Mutating a nanobody against the sulfur reduction protein DsrE

The surface covered by the binder ran across several strands of DsrE, from Candidatus Acidulodesulfobacterales, and onto the adjoining loops and helices, mixing charged and nonpolar side chains. All structures and binding effects described here came from computation rather than measurement.

The target sequence was: MKLAILITTDKYKGHVENIIGSAKHLGYEIKCFIMDDGVNLLNDKNFVGKLKEAGSDVSLCEYSCSIRSIHEKVEGFLYASQYENASIINALTNEDRLLVF

The starting nanobody was: QVQLVESGGGLVQAGGSLRLSCAASGRTISDNLIGWFRQAPGKEREIVGAINVRSGATYYADSVRGRVTISRDYAQNTVYLQMNSLKPEDTAVYYCAANDRGWTKGLIDPERYDYWGQGTQVTVSS

Structure prediction before any mutation:
Amino acid sequence: MKLAILITTDKYKGHVENIIGSAKHLGYEIKCFIMDDGVNLLNDKNFVGKLKEAGSDVSLCEYSCSIRSIHEKVEGFLYASQYENASIINALTNEDRLLVF
Amino acid sequence: QVQLVESGGGLVQAGGSLRLSCAASGRTISDNLIGWFRQAPGKEREIVGAINVRSGATYYADSVRGRVTISRDYAQNTVYLQMNSLKPEDTAVYYCAANDRGWTKGLIDPERYDYWGQGTQVTVSS
């Protein structure tokens, strides 16, 4: 089963971290897309580390980073346009789940 | 099942450029993550970069950032690796690889990728 997580704000860091940990324990394959104010979490090394530890497939909105002056590239994350959401949604089946923060 | 064939390798002088192609057959790769990897003699296979073919999202390793570009051609079912300002340390066998639909590993991990080409040699002389 797949879990897609859309992260649009930086205000729910702890909830996102807990969900990722629980989903990994339950055997979910996890994809995160980070956009808007959510990209501020890329400055949090603990948060980034937890995404990598979970084996999470992570992409993020390059434009959101640019307008927030987040220029340092994160190893192993895909830098995407607004069309990445369509790619993620297209990969989901009825047995998969999408969460939005 | 998808088959991947790399081409475009060869001998080039330092500072030169090459464009590698990864031609896919058997199935369209429009829903695939495509990774470019390289392996120098005696070293482990390492990522060069990746592209999500559908979205155009890319990743480039720090060792090549600014010198390589990955692009795609839907009509030809092909992904390209353009390499510029080549250095002797870029000498390696270059592989393309495709992830079918799994999210079980990070994109830099070779185990993420289900299908691999046979590789094409790139040699950069000083």

Residues were numbered sequentially along each chain, not by an antibody scheme. The nanobody engaged the target mainly through CDR2 and CDR3. Mutations were always in the binder, and each variant was built on the running best, initially the starting design.

The first variant was Arg54→Thr + Tyr59→Asp + Gly106→Asn. In CDR2, Arg54 had grazed target Ser87 and Asn90, and Tyr59 had rested on target Glu75 and Gly76; in CDR3, Gly106 had brushed target Gly55. The mutations greatly weakened predicted affinity, and no reliable pose emerged. Replacing a ring with an acid near the target's glutamate may have contributed.

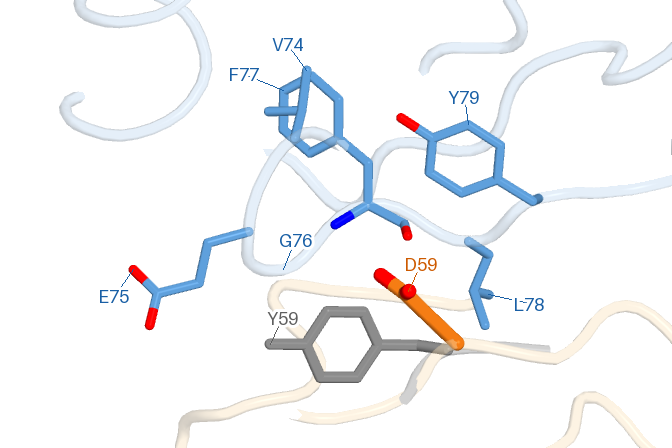
Tyr59→Asp overlaid on the earlier pose near target Glu75 and Gly76, with the old side chain gray, the new one orange and target residues blue. The close-ups each come from a single predicted structure, whose polar contacts are dashed; the text counts only contacts that most of the models share.

Ile108→Asn changed a CDR3 residue that had only skimmed target Glu75 and Gly76. Predicted binding trailed far behind that of the running best, and the complex could not be modelled with confidence. Such faint contacts did not explain so large a loss.

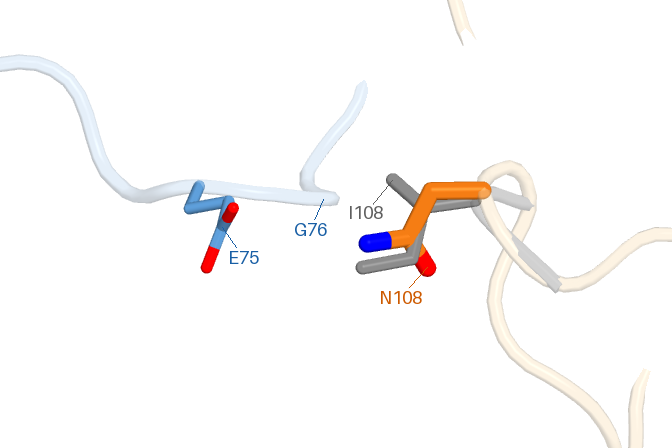
Ile108→Asn overlaid on the earlier pose beside target Glu75 and Gly76.

Tyr59→Val + Leu107→Pro + Ile108→Leu altered residues gathered around target Gly76, with Leu107 of CDR3 also lying against target Leu78. The combination seemed to hurt modelled binding badly, leaving no credible pose. Valine has less reach than tyrosine and proline constrains the backbone, so either might have loosened this patch.

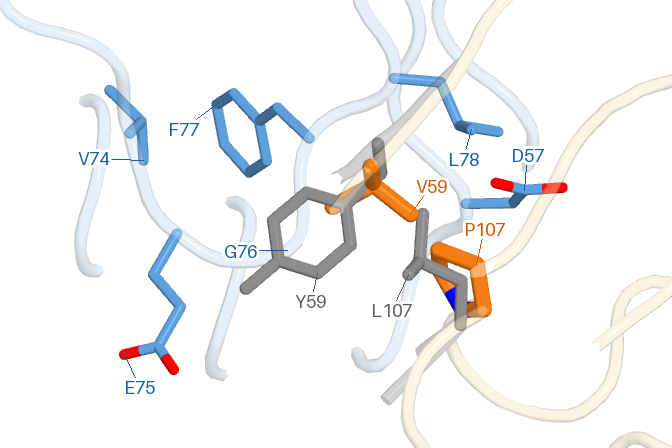
Tyr59→Val and Leu107→Pro with target Glu75, Gly76 and Leu78.

Trp103→Glu replaced a CDR3 ring that had nestled among target Lys2, Ala4, Glu29, Ile30, Lys31 and Leu92, its backbone hydrogen-bonded to Glu29. Predicted affinity was sharply reduced, and the binder found no definite placement. The site probably needed the broad indole, which can cover both nonpolar residues and the hydrocarbon stems of charged ones.

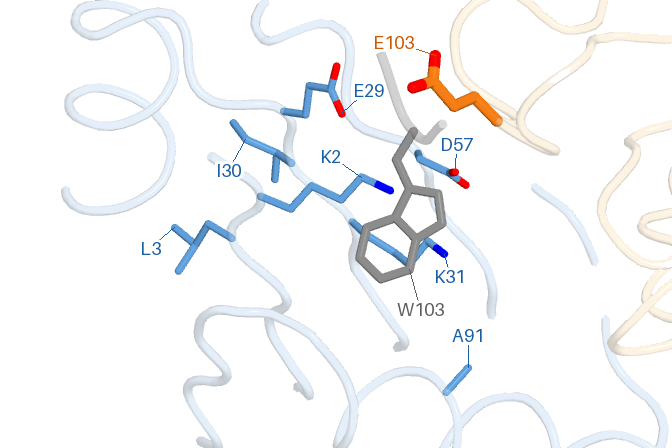
Trp103→Glu with target Lys2, Glu29, Ile30 and Lys31.

In Arg54→Lys + Ala57→Trp + Lys105→Trp, Ala57 of CDR2 had sat against target Leu78 and Ala80, while Arg54 and the CDR3 residue Lys105 had been peripheral, the latter grazing target Gly55. The result was predicted to be a much looser binder, without a dependable pose. There may have been too little room for tryptophan, particularly in place of a packed alanine.

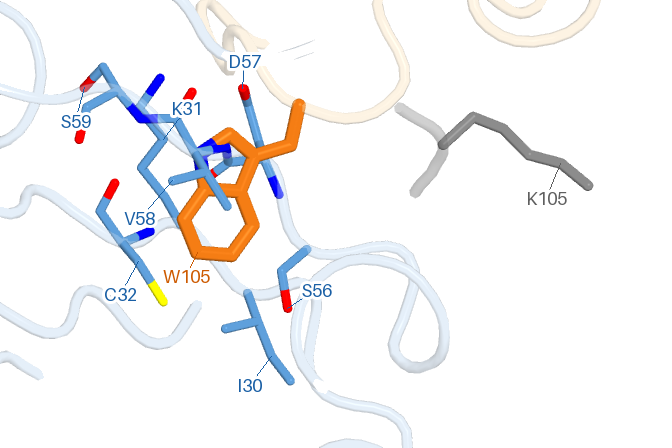
Lys105→Trp overlaid on the earlier pose near target Ser56, Asp57 and Val58.

Gly56→Asp + Arg101→Gly changed a CDR2 residue with no lasting target contact and a CDR3 residue whose backbone hydrogen-bonded to target Lys2. The complex was predicted to be more stable, and this variant became the running best. Gly101 kept the bond, and Asp56 still had no steady partner. Elsewhere, binder Ser55, Trp103 and Ile108 gained packing on target Tyr83, Leu3 and Gly76, respectively. Removing a positive charge near Lys2 may have helped, although the mutations were not separated.

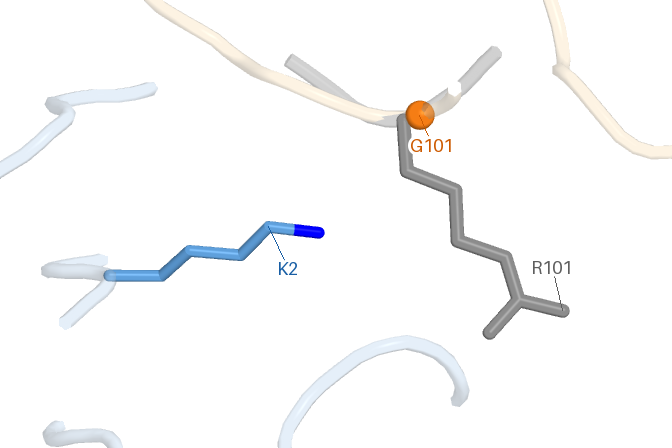
Arg101→Gly beside target Lys2.

Ala57→Pro + Tyr59→Arg + Thr104→Asp revisited the alanine on target Leu78 and Ala80 and the tyrosine, now hydrogen-bonded to the backbone of target Gly76. Thr104 of CDR3 had leaned on target Glu29. The set severely weakened computed affinity and yielded no trustworthy pose. Repulsion between Asp104 and Glu29 was one possible cause, disrupted CDR2 packing another.

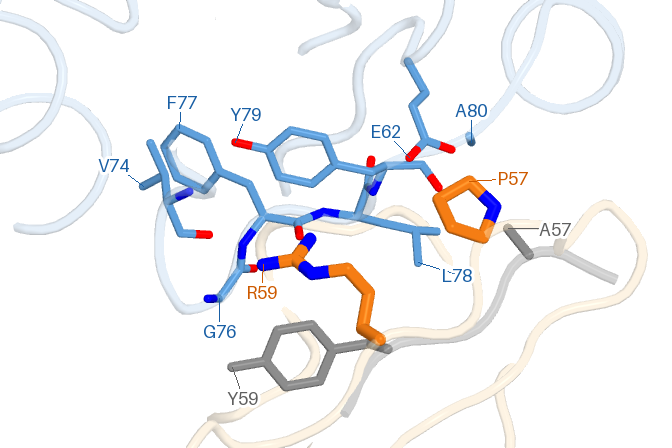
Tyr59→Arg and Ala57→Pro overlaid on the earlier pose near target Gly76, Leu78 and Ala80.

Asn52→Gly + Ser55→Thr altered CDR2 residues that both hydrogen-bonded to target Glu84, with Ser55 also touching target Tyr83. Modelled binding fell well short of the running best, and the pose was unresolved. Glycine may have made the loop too flexible, or threonine's extra methyl may have fitted poorly.

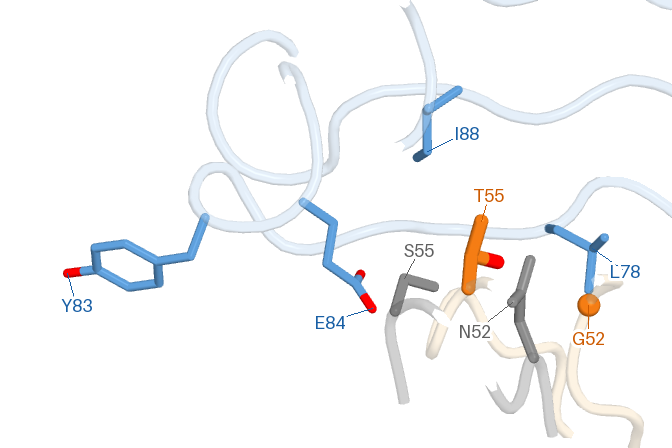
Ser55→Thr and Asn52→Gly with target Leu78, Tyr83 and Glu84.

Before Arg54→Ser + Gly106→Leu + Ile108→Asn, the arginine had rested on target Ser87, the glycine had skimmed target Gly55, Ser56 and Asp57, and the isoleucine had met target Gly76. These mutations appeared to help predicted binding and were carried forward. Leu106 packed against target Lys52, Val58 and Phe77, Ser54 only grazed target Tyr83 and Ser87, and Asn108 stayed on Gly76. Leucine filling a largely nonpolar site was a plausible, though not isolated, source of the gain. Ile108→Asn had fared badly alone, so its effect apparently depended on context.

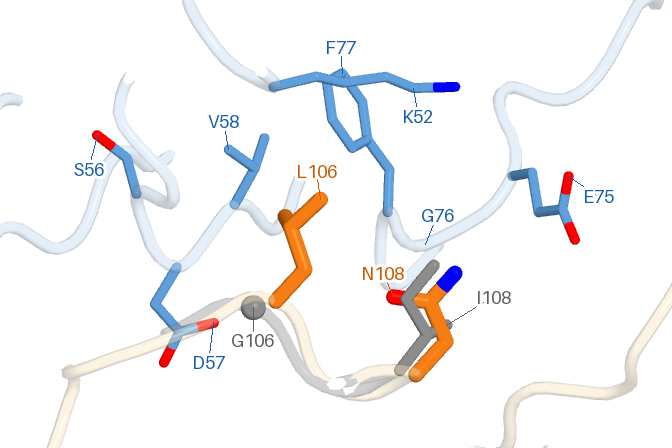
Gly106→Leu and Ile108→Asn with target Lys52, Val58, Gly76 and Phe77.

Thr58→Ile + Leu106→Tyr changed a CDR2 residue in light contact with target Leu78 and Tyr79, along with the newly packed leucine. Predicted affinity dropped steeply. Ile58 remained marginal, while Tyr106 hydrogen-bonded to the backbone of target Leu51 and Lys52 and lay on Lys52 and Ser56, leaving Val58 and Phe77. Binder Ser55 gained packing on target Glu84, but binder Tyr59 lost its hydrogen bond to target Gly76 and Asn108 its packing there. The new polar contacts apparently could not compensate.

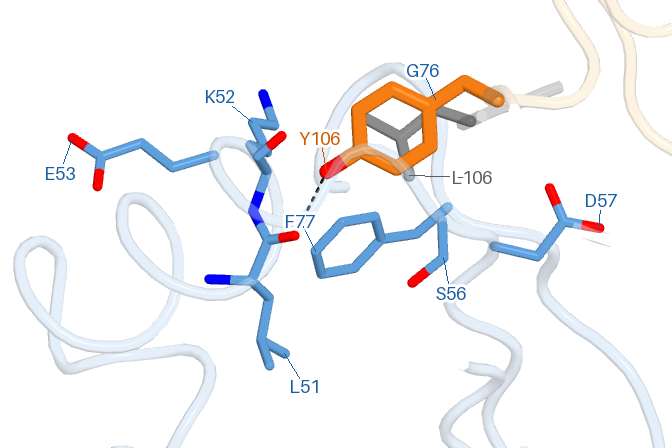
Leu106→Tyr with target Leu51, Lys52, Ser56 and Phe77.

Gly102→Tyr + Leu106→Ile + Arg112→Phe lay entirely in CDR3. Besides the leucine, it replaced a glycine grazing target Glu29 and an arginine that formed a salt bridge with target Asp57, close to the like charge of target Lys31. The variant was a far looser binder in the prediction, with no convincing placement. Phenylalanine could not keep the salt bridge, and isoleucine may have had the wrong shape for leucine's site.

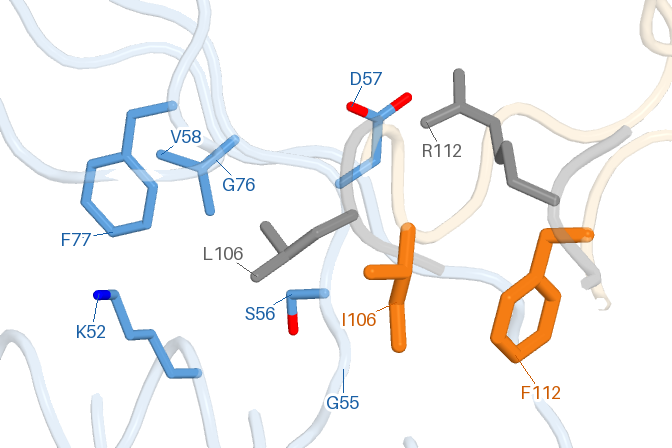
Leu106→Ile and Arg112→Phe overlaid on the earlier pose near target Lys52, Asp57, Val58 and Phe77.

Tyr59→Glu + Leu106→Val exchanged the ring on target Gly76 and the leucine on target Lys52, Val58 and Phe77. The modelled complex was much less stable, and its arrangement uncertain. Glutamate lacked the ring's flat surface, and valine was perhaps too short.

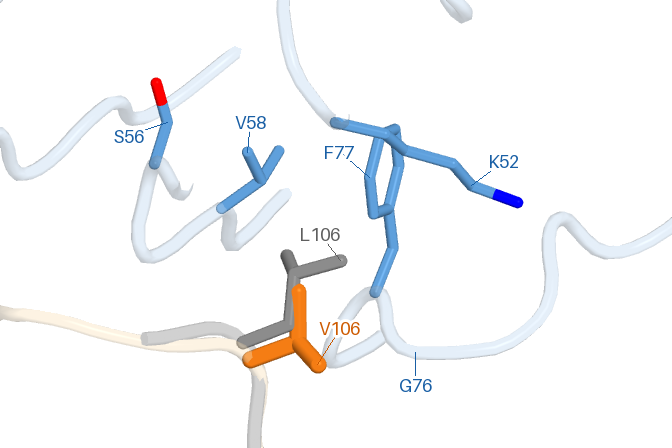
Leu106→Val with target Lys52, Val58 and Phe77.

Ala57→Ser + Asn108→Thr + Arg112→Lys made conservative changes opposite target Leu78 and Ala80, Gly76, and Asp57, respectively. They weakened predicted affinity. Yet the new residues kept these partners, Lys112 retaining the salt bridge though not the packing. Binder Trp103 even gained a backbone hydrogen bond with target Asp57, and binder Leu107 packed on target Gly76. The contacts did not clearly explain the decline.

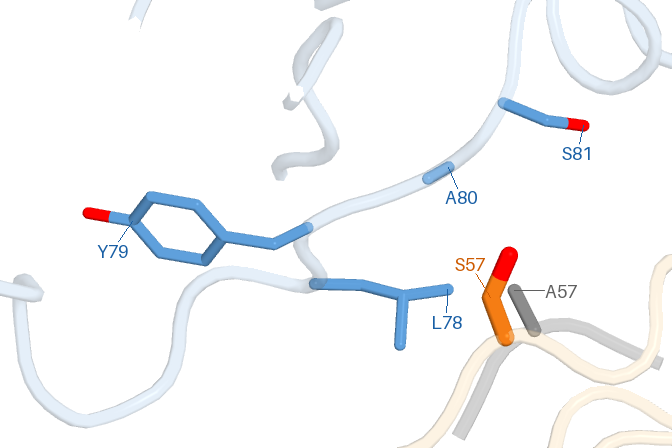
Ala57→Ser with target Leu78 and Ala80.

Ser55→Ile + Trp103→Arg + Arg112→Tyr replaced the serine bonded to target Glu84, the arginine paired with target Asp57, and the tryptophan, whose contacts now included target Ile88. Computed binding lagged far behind the running best, with no settled pose. Losing both polar links and placing a positive charge between target Lys2 and Lys31 could each have been costly.

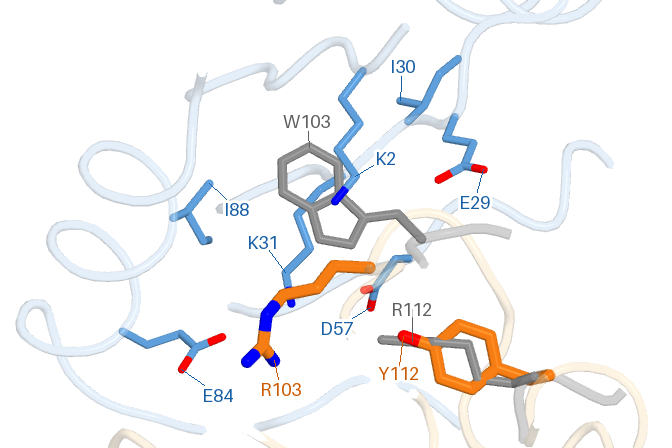
Trp103→Arg and Arg112→Tyr overlaid on the earlier pose near target Lys2, Lys31 and Asp57.

Asn52→Pro changed only the CDR2 asparagine hydrogen-bonded to target Glu84. It seemed to help predicted binding, and the variant became the running best. Pro52 packed on target Leu78, while binder Asp56 gained hydrogen bonds to target Ser81, and binder Tyr59 and Leu106 reached target Phe77 and Gly76, respectively. Binder Ser55 left target Tyr83, and Arg112 was no longer close to target Lys31. Proline probably supplied nonpolar contact and loop rigidity, neither of which glycine had offered.

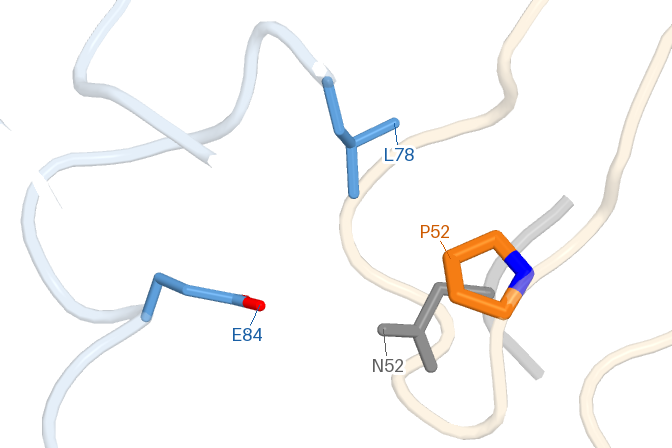
Asn52→Pro with target Leu78 and Glu84.

Ala57→Gly + Trp103→Ala + Asn108→His removed the methyl on target Leu78 and Ala80 and the indole between target Lys2 and Lys31, and enlarged the residue on target Gly76. Predicted affinity was greatly reduced, and no reliable complex was obtained. The missing indole was the likeliest cause, given the result with Trp103→Glu alone.

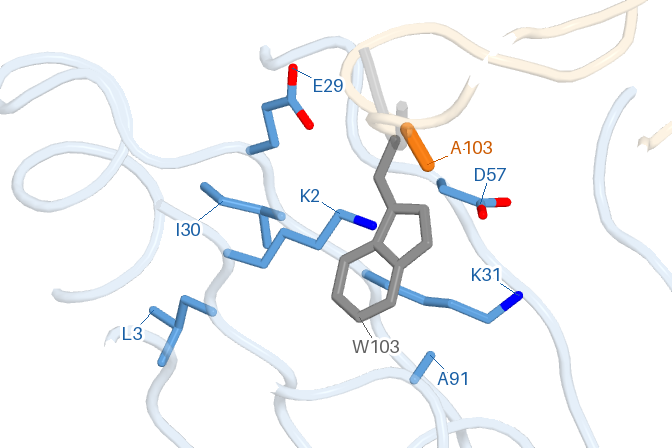
Trp103→Ala overlaid on the earlier pose near target Lys2, Glu29, Ile30 and Lys31.

The best design overall therefore carried Asn52→Pro + Arg54→Ser + Gly56→Asp + Arg101→Gly + Gly106→Leu + Ile108→Asn. It was predicted to bind far better than the start, with moderate confidence in the modelled interface.

Its sequence was: QVQLVESGGGLVQAGGSLRLSCAASGRTISDNLIGWFRQAPGKEREIVGAIPVSSDATYYADSVRGRVTISRDYAQNTVYLQMNSLKPEDTAVYYCAANDGGWTKLLNDPERYDYWGQGTQVTVSS

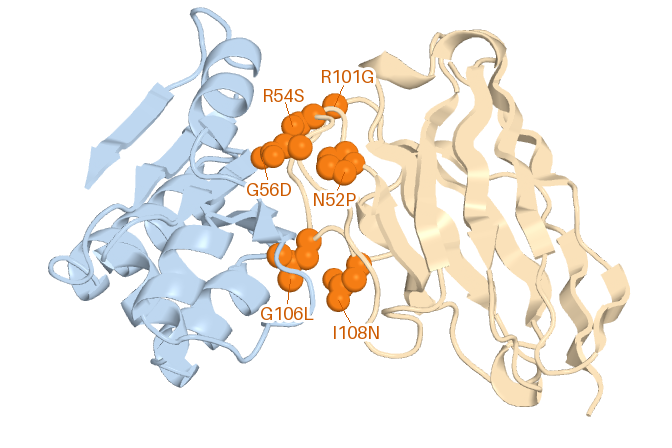
The whole final complex, with the target pale blue, the binder pale orange and side chains that differ from the start as orange spheres.

The predictions favored a binder with tryptophan at 103, spread over the target strands bearing Lys2 and Lys31, and leucine at 106, against target Lys52, Val58 and Phe77. Target Leu78 suited the nonpolar binder residues Pro52, Ala57 and Leu107, and target Gly76 suited the ring and hydrogen bond of binder Tyr59. Binder Arg112 and Asp56 supplied polar links to target Asp57 and Ser81. The predictions argued against charged or small residues at binder position 103, tyrosine or β-branched residues at 106, and replacing Ala57, Tyr59 or Arg112, although most of these warnings rested on mutations tried in combination.